User: The target is a DUF416 family protein from Bacteroidota: MRIKELDKLKEWDFHKQAVFAYLTCERLYPNYVYFSQNYDFGNPTVLREAIDYIYDNLFEQNPDKNKIQTIIQKVEENTPDTEDFSVVFVSSALDACTSILDSLDFLIHKDFSKIQSISTYGTDTIDMYIQEIENLDFNTDKDFQNKINNHPLMKREIAIQTGIISFLNSKTLDYGDIQTLLHLQENEKRGSLNL

The starting minibinder is: MRLSPSERELFERALEYIRAHYPDVELDDEDLEALADEVNRYFRKRYGLSEDDPFDLIDPARVTSKDIAYTVHFWRVEQRLREVRERLFR

Modelled complex:
């Protein structure tokens, strides 16, 4: 599902774009924790430290490229391989990892296509999970797409993404604003899948 | 690209899923080759086939739409990871 409000975010400064990416990483991270704990893979502390580094550098003009590359390597080492797992949660764990990797890349290269990708990771994770928990069948459910689009988890994610973009529209940002946005998207540490 | 009859059927079902579910996605020849590779990889693992087993041991009539959805989603995620690796480790 594509959020048309991203066209507005594209026209704004890269710090606002980085904030959108960071907040998405925070929503996806608990899904990785769930995967890691239940399927005995990876190290959530590595991802947590990477997200904290992104947070600390949201307003940095010239981040330390060597440090970012070191962090990227650590996150990569803790990224699951789909060949090793056959559960829906490997997809959400990968989306959490790739959101962090793309956010780190964005701090260096400032390529808006990474922000578009991160938005998609947020909705794809929920899409696949909804199909699993609602036992949806693409071939036989006449309302397949509507059931996904109208599911409470998907509506919540879309509202959060559009609400973040709306908040960013008119503001010069500080860390107080980022803390406000974190609070508004908070789901009792359960993240985007309410796990 | 050369696909066995069962591979082709599952590949076409994955394409149908992509066109219906992700209508804004554009697919070039490289994307299609990667999708065919993922169809082969996913279903060999799903059904316990070795590289020496013919893919057509898999009966497409028994394949669920969930398997198709997983194949497409894994294809999307693996492409994301590949792009990041190529950009940042070069």
């Amino acid at each position: 599902m594509r959020i048309k409000e991203l066209d507005k975010l594209k026209e704004w400064d890269f710090h606002k774009q980085a904030v959108f990416a960071y907040l998405t990483c925070e929503r996806l991270y608990p899904n990785y924790v769930y995967f890691s704990q239940n399927y005995d893979f990876g190290n959530p502390t590595v991802l947590r430290e990477a997200i904290d580094y992104i947070y600390d550098n949201l307003f940095e003009q010239n981040p330390d490229k060597n440090k970012i590359q070191t962090i990227i390597q650590k996150v990569e080492e803790n990224t699951p391989d789909t060949e090793d797992f056959s559960v829906v949660f490997v997809s959400s764990a990968l989306d959490a990892c790739t959101s962090i990797l793309d956010s780190l890349d964005f701090l260096i290269h400032k390529d808006f296509s990474k922000i578009q990708s991160i938005s998609t990771y947020g909705t794809d994770t929920i899409d696949m999970y909804i199909q699993e928990i609602e036992n949806l069948d693409f071939n036989t459910d006449k309302d397949f797409q509507n059931k996904i689009n109208n599911h409470p988890l998907m509506k919540r994610e879309i509202a959060i993404q559009t609400g973040i973009i709306s908040f960013l529209n008119s503001k010069t940002l500080d860390y107080g604003d980022i803390q406000t946005l974190l609070h508004l998207q908070e789901n009792e540490k359960r993240g985007s899948l309410n796990l | 690209m050369r696909l066995s009859p069962s591979e082709r059927e599952l590949f076409e079902r994955a394409l149908e899923y992509i066109r219906a579910h992700y209508p804004d996605v554009e697919l070039d020849d490289e994307d299609l080759e990667a999708l065919a590779d993922e169809v082969n990889r996913y279903f060999r693992k799903r059904y316990g086939l070795s590289e020496d087993d013919p893919f057509d041991l898999i009966d497409p009539a028994r394949v669920t739409s969930k398997d198709i959805a997983y194949t497409v989603h894994f294809w999307r995620v693996e492409q994301r990871l590949r792009e990041v690796r190529e950009r940042l480790f070069r």

All structures and binding effects here are computed predictions, not measurements.

What does mutating the binder's arginine 87 to asparagine do?

Advisor: It is predicted to be harmless. In helix 3, Arg87 forms salt bridges with the target's Asp105 and Asp111 and hydrogen-bonds to His109. The shorter Asn87 only grazes Asp105 and Lys114, suggesting those bonds are dispensable. The starting design remains the running best.

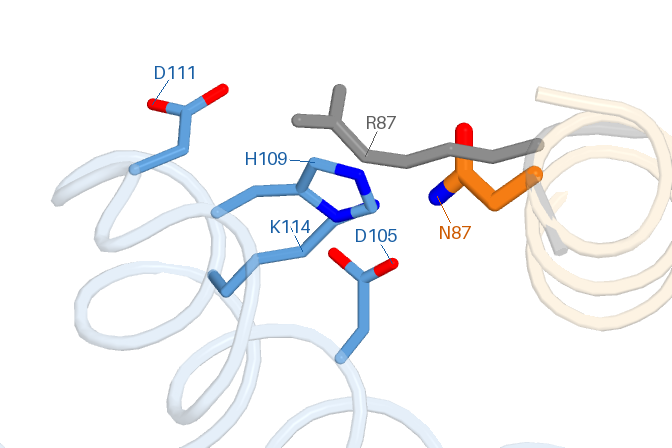
Arginine 87 (gray) to asparagine (orange), with target Asp105, His109, Asp111 and Lys114 in blue. Throughout, dashed lines are the polar contacts of just the one model drawn; the description keeps to bonds found in a majority of the models.

User: What about leucine 88 to tyrosine?

Advisor: This design is a far better predicted binder and becomes the running best. Leu88, in helix 3, rests against the target's Ile72 and Asp105. Tyr88 keeps both, reaches Gln69 and Ile108, and hydrogen-bonds to Asp105, while its backbone bonds to Gln69 and Gln73. A large ring with a hydroxyl probably suits this partly greasy, partly polar patch.

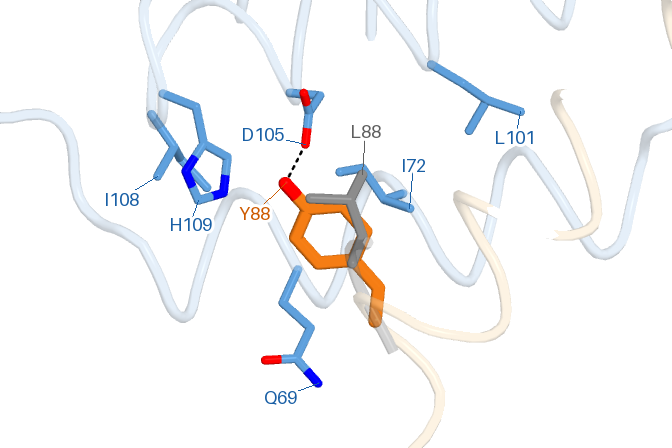
Leucine 88 to tyrosine, near target Gln69, Ile72, Asp105 and Ile108.

User: Keeping Tyr88, how does tyrosine 22 to histidine fare?

Advisor: Predicted binding is about the same, so Tyr22 stays. This loop residue lies against the target's Asp124 and hydrogen-bonds to it, whereas histidine hardly reaches it. That bond appears to contribute little.

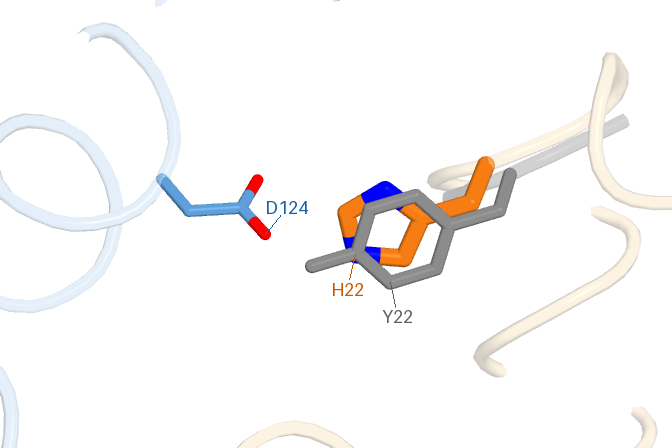
Tyrosine 22 to histidine, beside target Asp124.

User: And valine 84 to isoleucine?

Advisor: The mutation is predicted to be neutral and is not kept. Val84, in helix 3, touches the target's Leu101. The slightly larger isoleucine also meets Asp105, but a charged neighbour probably offers a methyl group little.

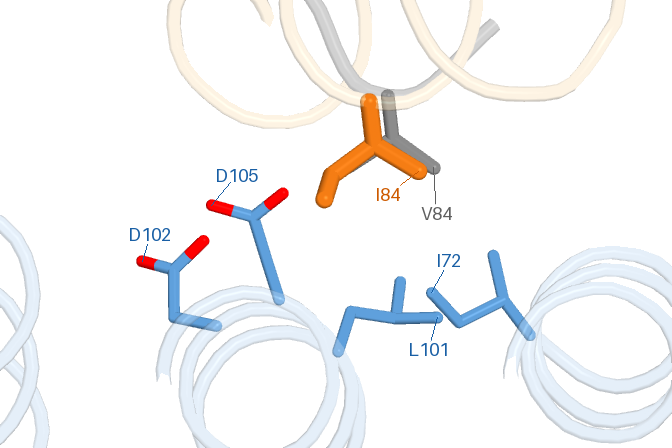
Valine 84 to isoleucine, with target Ile72, Leu101, Asp102 and Asp105.

User: What happens with alanine 69 to arginine?

Advisor: It gives an equivalent predicted binder, so Ala69 remains. In helix 3, alanine sits against the target's Met128. Arginine keeps that contact, adding hydrogen bonds to Gln131 and the Met128 backbone and a salt bridge with Glu132. However, binder Ser65 loses its hold on target Asp137 and Phe138, which may cancel the gain.

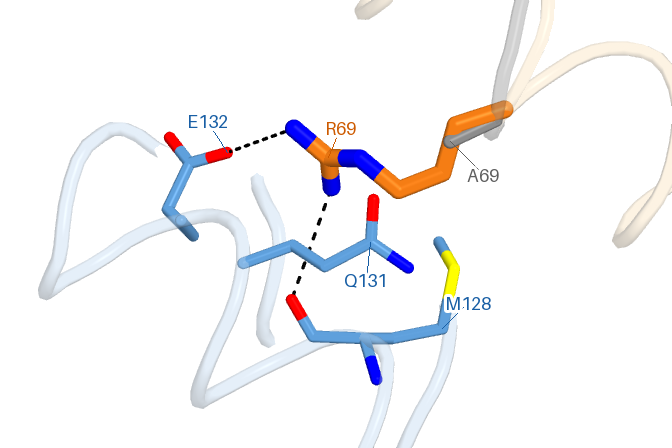
Alanine 69 to arginine, with target Met128, Gln131 and Glu132.

User: How about histidine 21 to phenylalanine?

Advisor: This is predicted to be harmless, and the running best stands. His21, in helix 1, hydrogen-bonds to the target's Asp127 and Gln145, while phenylalanine nestles against Phe138, Phe144 and Gln145. Aromatic packing seems an even trade for the polar bonds.

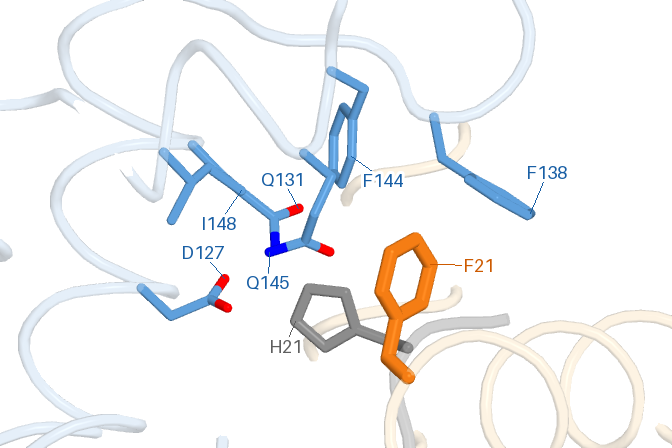
Histidine 21 to phenylalanine, near target Asp127, Phe138, Phe144 and Gln145.

User: What if a design combines arginine 2 to asparagine, lysine 66 to leucine and arginine 76 to lysine?

Advisor: Together they are predicted to be helpful, and all three join the running best. In helix 3, Lys66's salt bridge with target Glu132 gives way to Leu66 packing against Gln131 and Glu132. Lys76, in the same helix, preserves the salt bridge to target Asp124, and loop position 2 makes no lasting contact either way. The new packing may help, but no mutation can be credited individually.

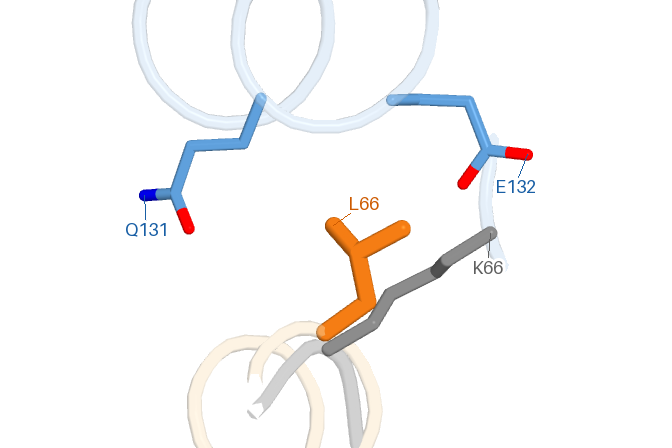
Lysine 66 to leucine, beside target Gln131 and Glu132.

User: On this background, what does valine 84 to isoleucine do?

Advisor: Predicted binding again hardly moves, and Val84 stays. Both side chains touch the target's Leu101, so valine seems large enough.

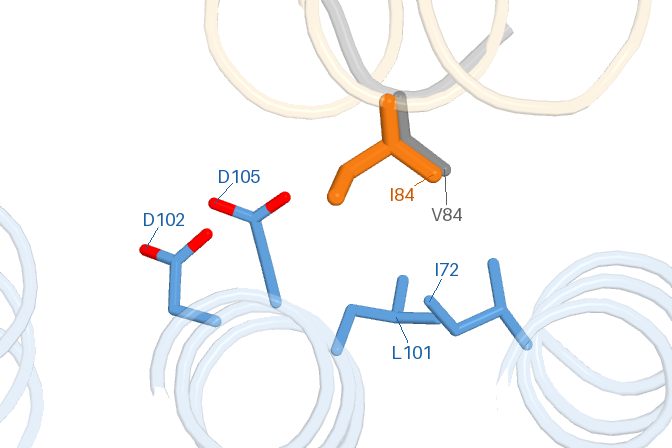
Valine 84 to isoleucine, near target Leu101 and Asp105.

User: And glutamate 12 to aspartate?

Advisor: The design is neither a better nor a poorer predicted binder, and is set aside. Neither acid at this helix 1 position steadily contacts the target.

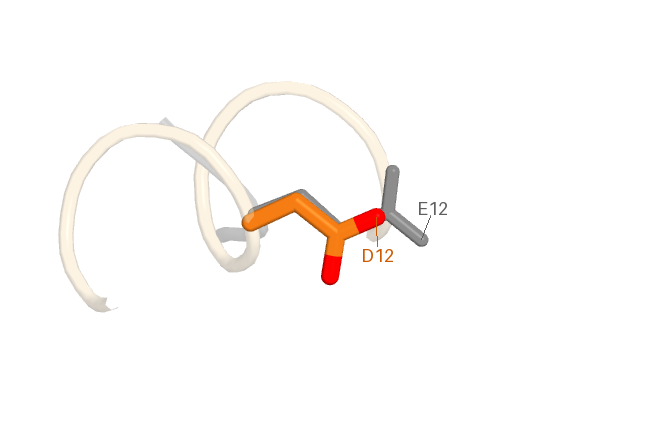
Glutamate 12 to aspartate, with no target residue close enough to draw.

User: What about phenylalanine 11 to tyrosine, glutamate 12 to aspartate and arginine 90 to glutamine?

Advisor: The combination is predicted to be harmless but is not adopted. Positions 11 and 12 in helix 1 and position 90 at the binder's tail lack lasting target contacts before and after.

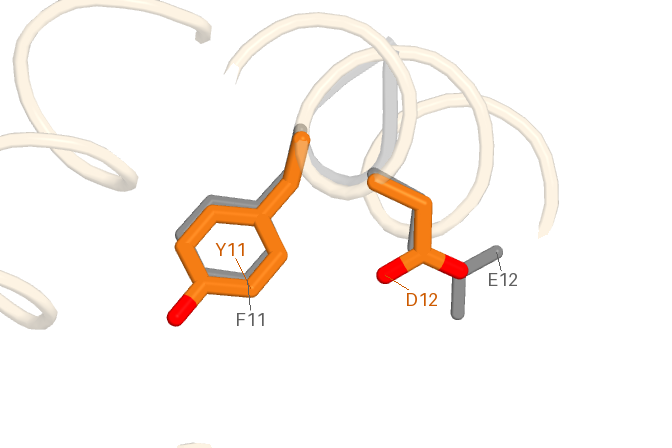
Phenylalanine 11 to tyrosine and glutamate 12 to aspartate, with no target residue nearby.

User: How does aspartate 29 to glutamate fare?

Advisor: It leaves predicted binding about level, so Asp29 stays. The charge is conserved, and neither version of this helix 2 residue engages the target.

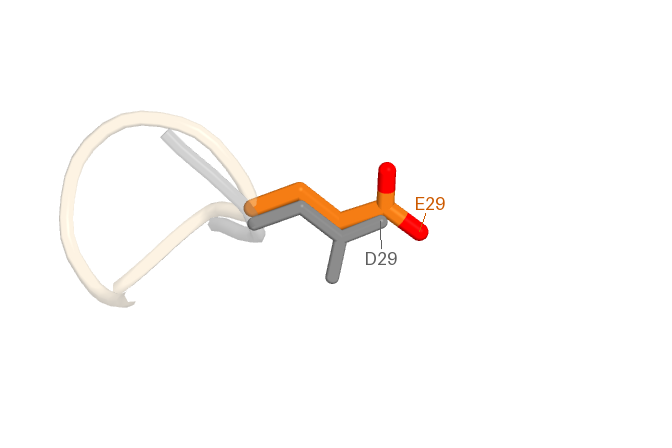
Aspartate 29 to glutamate, with no target residue in drawing range.

User: And lysine 45 to aspartate?

Advisor: The charge reversal is predicted to be harmless, though it is not kept. Lys45, in helix 2, leans on the target's Glu83 and hydrogen-bonds to its backbone. Aspartate still touches Glu83 but brings like charges together, and binder Arg41 loses its salt bridge there. The contacts look poorer, so they do not explain the tolerance.

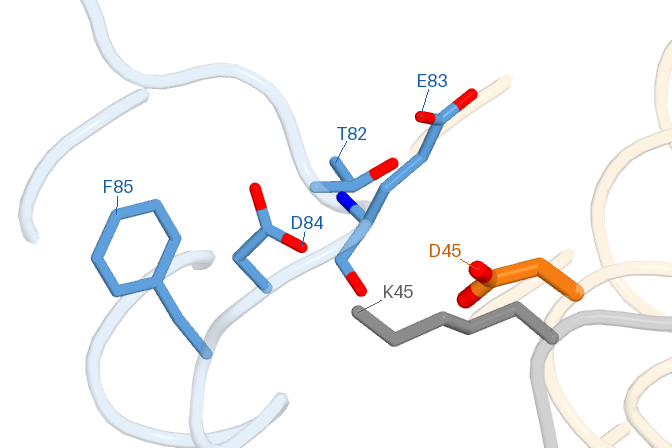
Lysine 45 to aspartate, with target Thr82, Glu83, Asp84 and Phe85.

User: What does phenylalanine 89 to leucine do?

Advisor: It yields a comparable predicted binder, and Phe89 remains. Either residue in this terminal loop lies against the target's Gln73 and Glu76, so the ring seems optional.

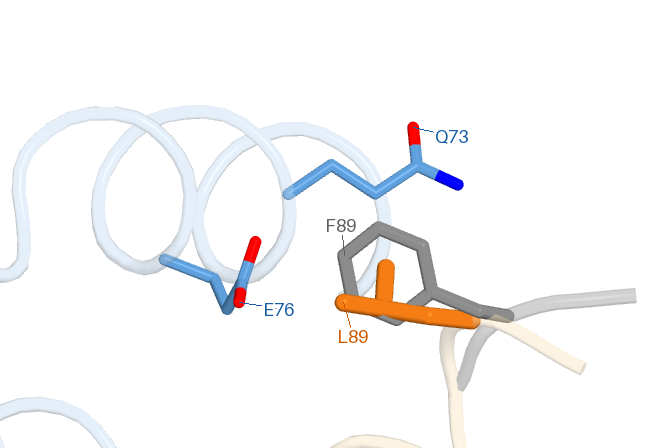
Phenylalanine 89 to leucine, beside target Gln73 and Glu76.

User: What about leucine 10 to valine, glutamate 16 to valine and valine 25 to alanine?

Advisor: The set is predicted to be neutral and is dropped. Position 10 in helix 1 and loop position 25 never settle on the target. Val16, in helix 1, packs against target Phe138, which Glu16 only brushes, but binder His21 loses its hydrogen bonds to target Asp127 and Gln145. These changes may balance.

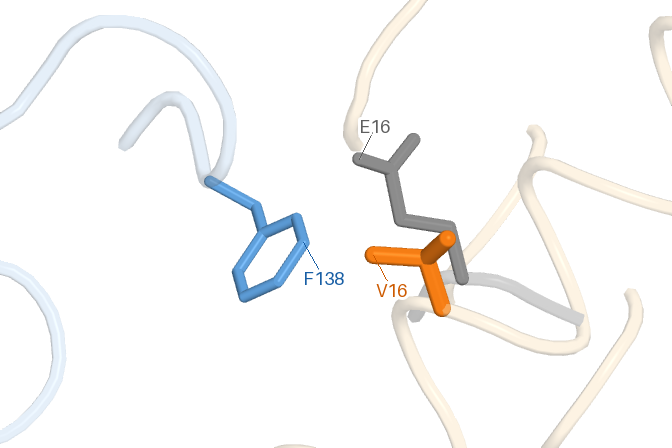
Glutamate 16 to valine, beside target Phe138.

User: How about leucine 81 to histidine?

Advisor: This design is a poorer predicted binder, so Leu81 stays. In helix 3, leucine touches the target's Thr79. Histidine adds contact with Leu94 and Glu76, including a hydrogen bond to the latter, while binder Tyr22 lets go of target Asp124. Partly burying a polar ring may cost more than the new bond repays.

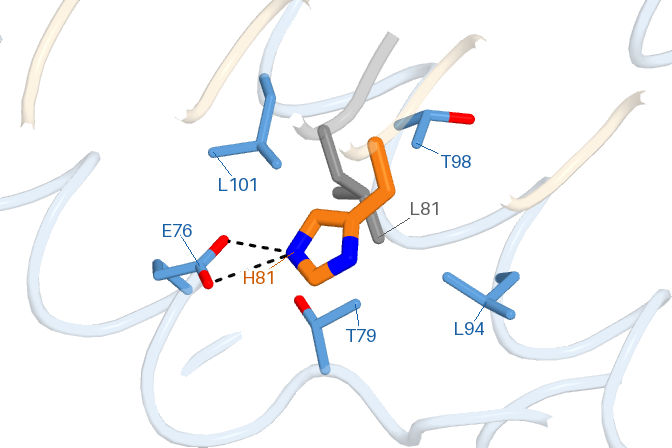
Leucine 81 to histidine, near target Glu76, Thr79 and Leu94.

User: And alanine 69 to leucine?

Advisor: It is predicted to be harmful and is discarded. Leucine reaches the target's Gln131 as well as Met128, but binder His73 and Phe74 lose contact with target Asp124 and Val87, respectively. Its branched bulk may disturb how helix 3 sits.

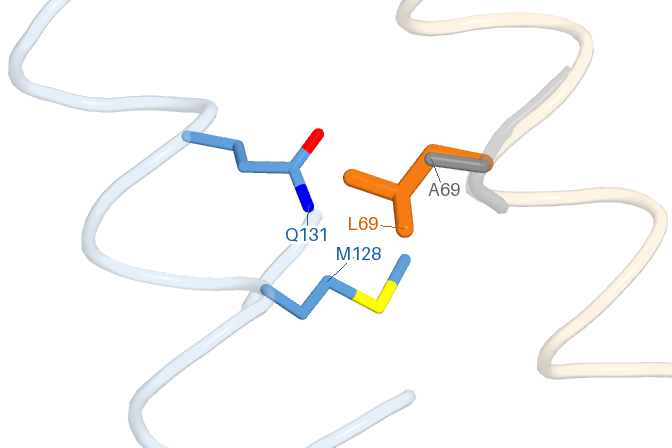
Alanine 69 to leucine, beside target Met128 and Gln131.

User: What about alanine 69 to phenylalanine?

Advisor: This too gives a poorer predicted binder, leaving Ala69 in place. The ring touches the target's Asp124 and Asp127 besides Met128, but binder Tyr17 and Ala20 come away from target Phe138, and Tyr17 loses its bond to target Gln131. Bulky hydrophobic groups may act as wedges here, whereas slender, flexible arginine can bend toward polar partners.

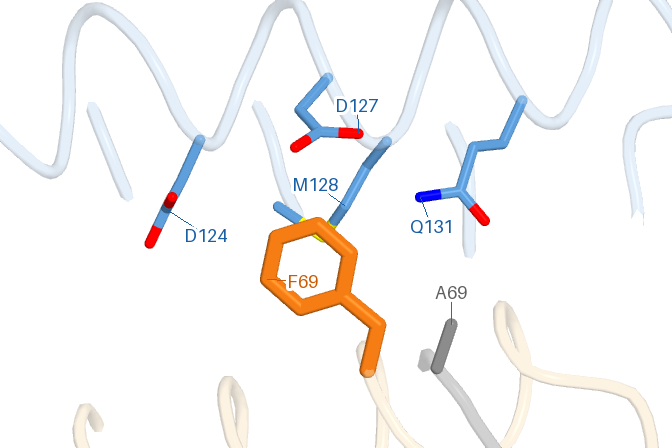
Alanine 69 to phenylalanine, with target Asp124, Asp127, Met128 and Gln131.

User: How do arginine 13 to glutamine, glutamate 16 to valine and valine 84 to isoleucine fare together?

Advisor: They are predicted to be harmless, and the running best is unchanged. In helix 1, Gln13 gives up a faint contact with target Asn139, while Val16 settles against target Phe138. Ile84, like valine, touches target Leu101. Binder His21 again loses its hydrogen bonds, perhaps offsetting the added packing.

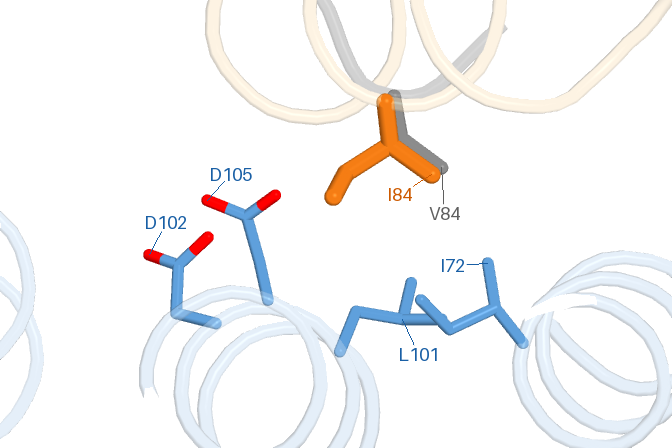
Valine 84 to isoleucine, among target Ile72, Leu101, Asp102 and Asp105.

User: Which design is best overall, and what does this target want?

Advisor: The best carries leucine 88 to tyrosine, arginine 2 to asparagine, lysine 66 to leucine and arginine 76 to lysine. It is a far better predicted binder than the start, with a confidently modelled interface.

Its sequence is: MNLSPSERELFERALEYIRAHYPDVELDDEDLEALADEVNRYFRKRYGLSEDDPFDLIDPARVTSLDIAYTVHFWKVEQRLREVRERYFR

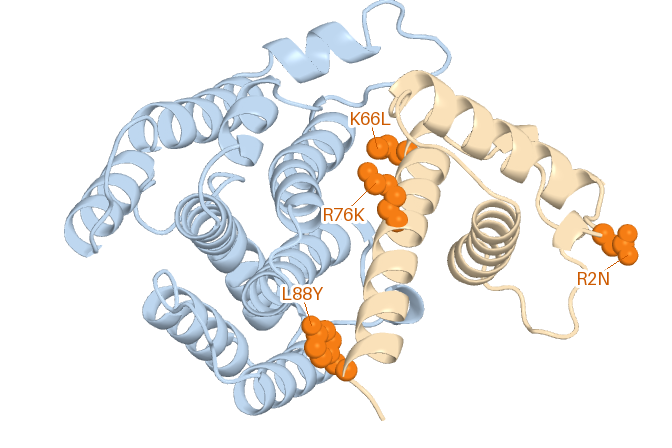
The whole complex, with the target pale blue, the binder pale orange and side chains that differ from the start as orange spheres.

The predictions favor an interface carried by binder helix 3, with the clearest gain from tyrosine at 88, which both packs and hydrogen-bonds around target Ile72, Asp105 and Ile108. The binder's aromatic Tyr70 and Phe74 and aliphatic Val77 and Val84 cover target Val87, Val90, Leu94, Leu101 and Met128. Its basic Lys76, Arg80 and Arg85 pair with target Asp124, Asp102 and Glu76, while Tyr17 and Ala20 in helix 1 rest on target Phe138. Most of these roles are inferred from contacts alone, and Leu66 is favored only in company with Asn2 and Lys76.

The predictions also favor keeping leucine at binder position 81 and a small alanine at 69, where arginine is tolerated. They argue against histidine at 81 and against leucine or phenylalanine at 69, even though each of those side chains touches more of the target.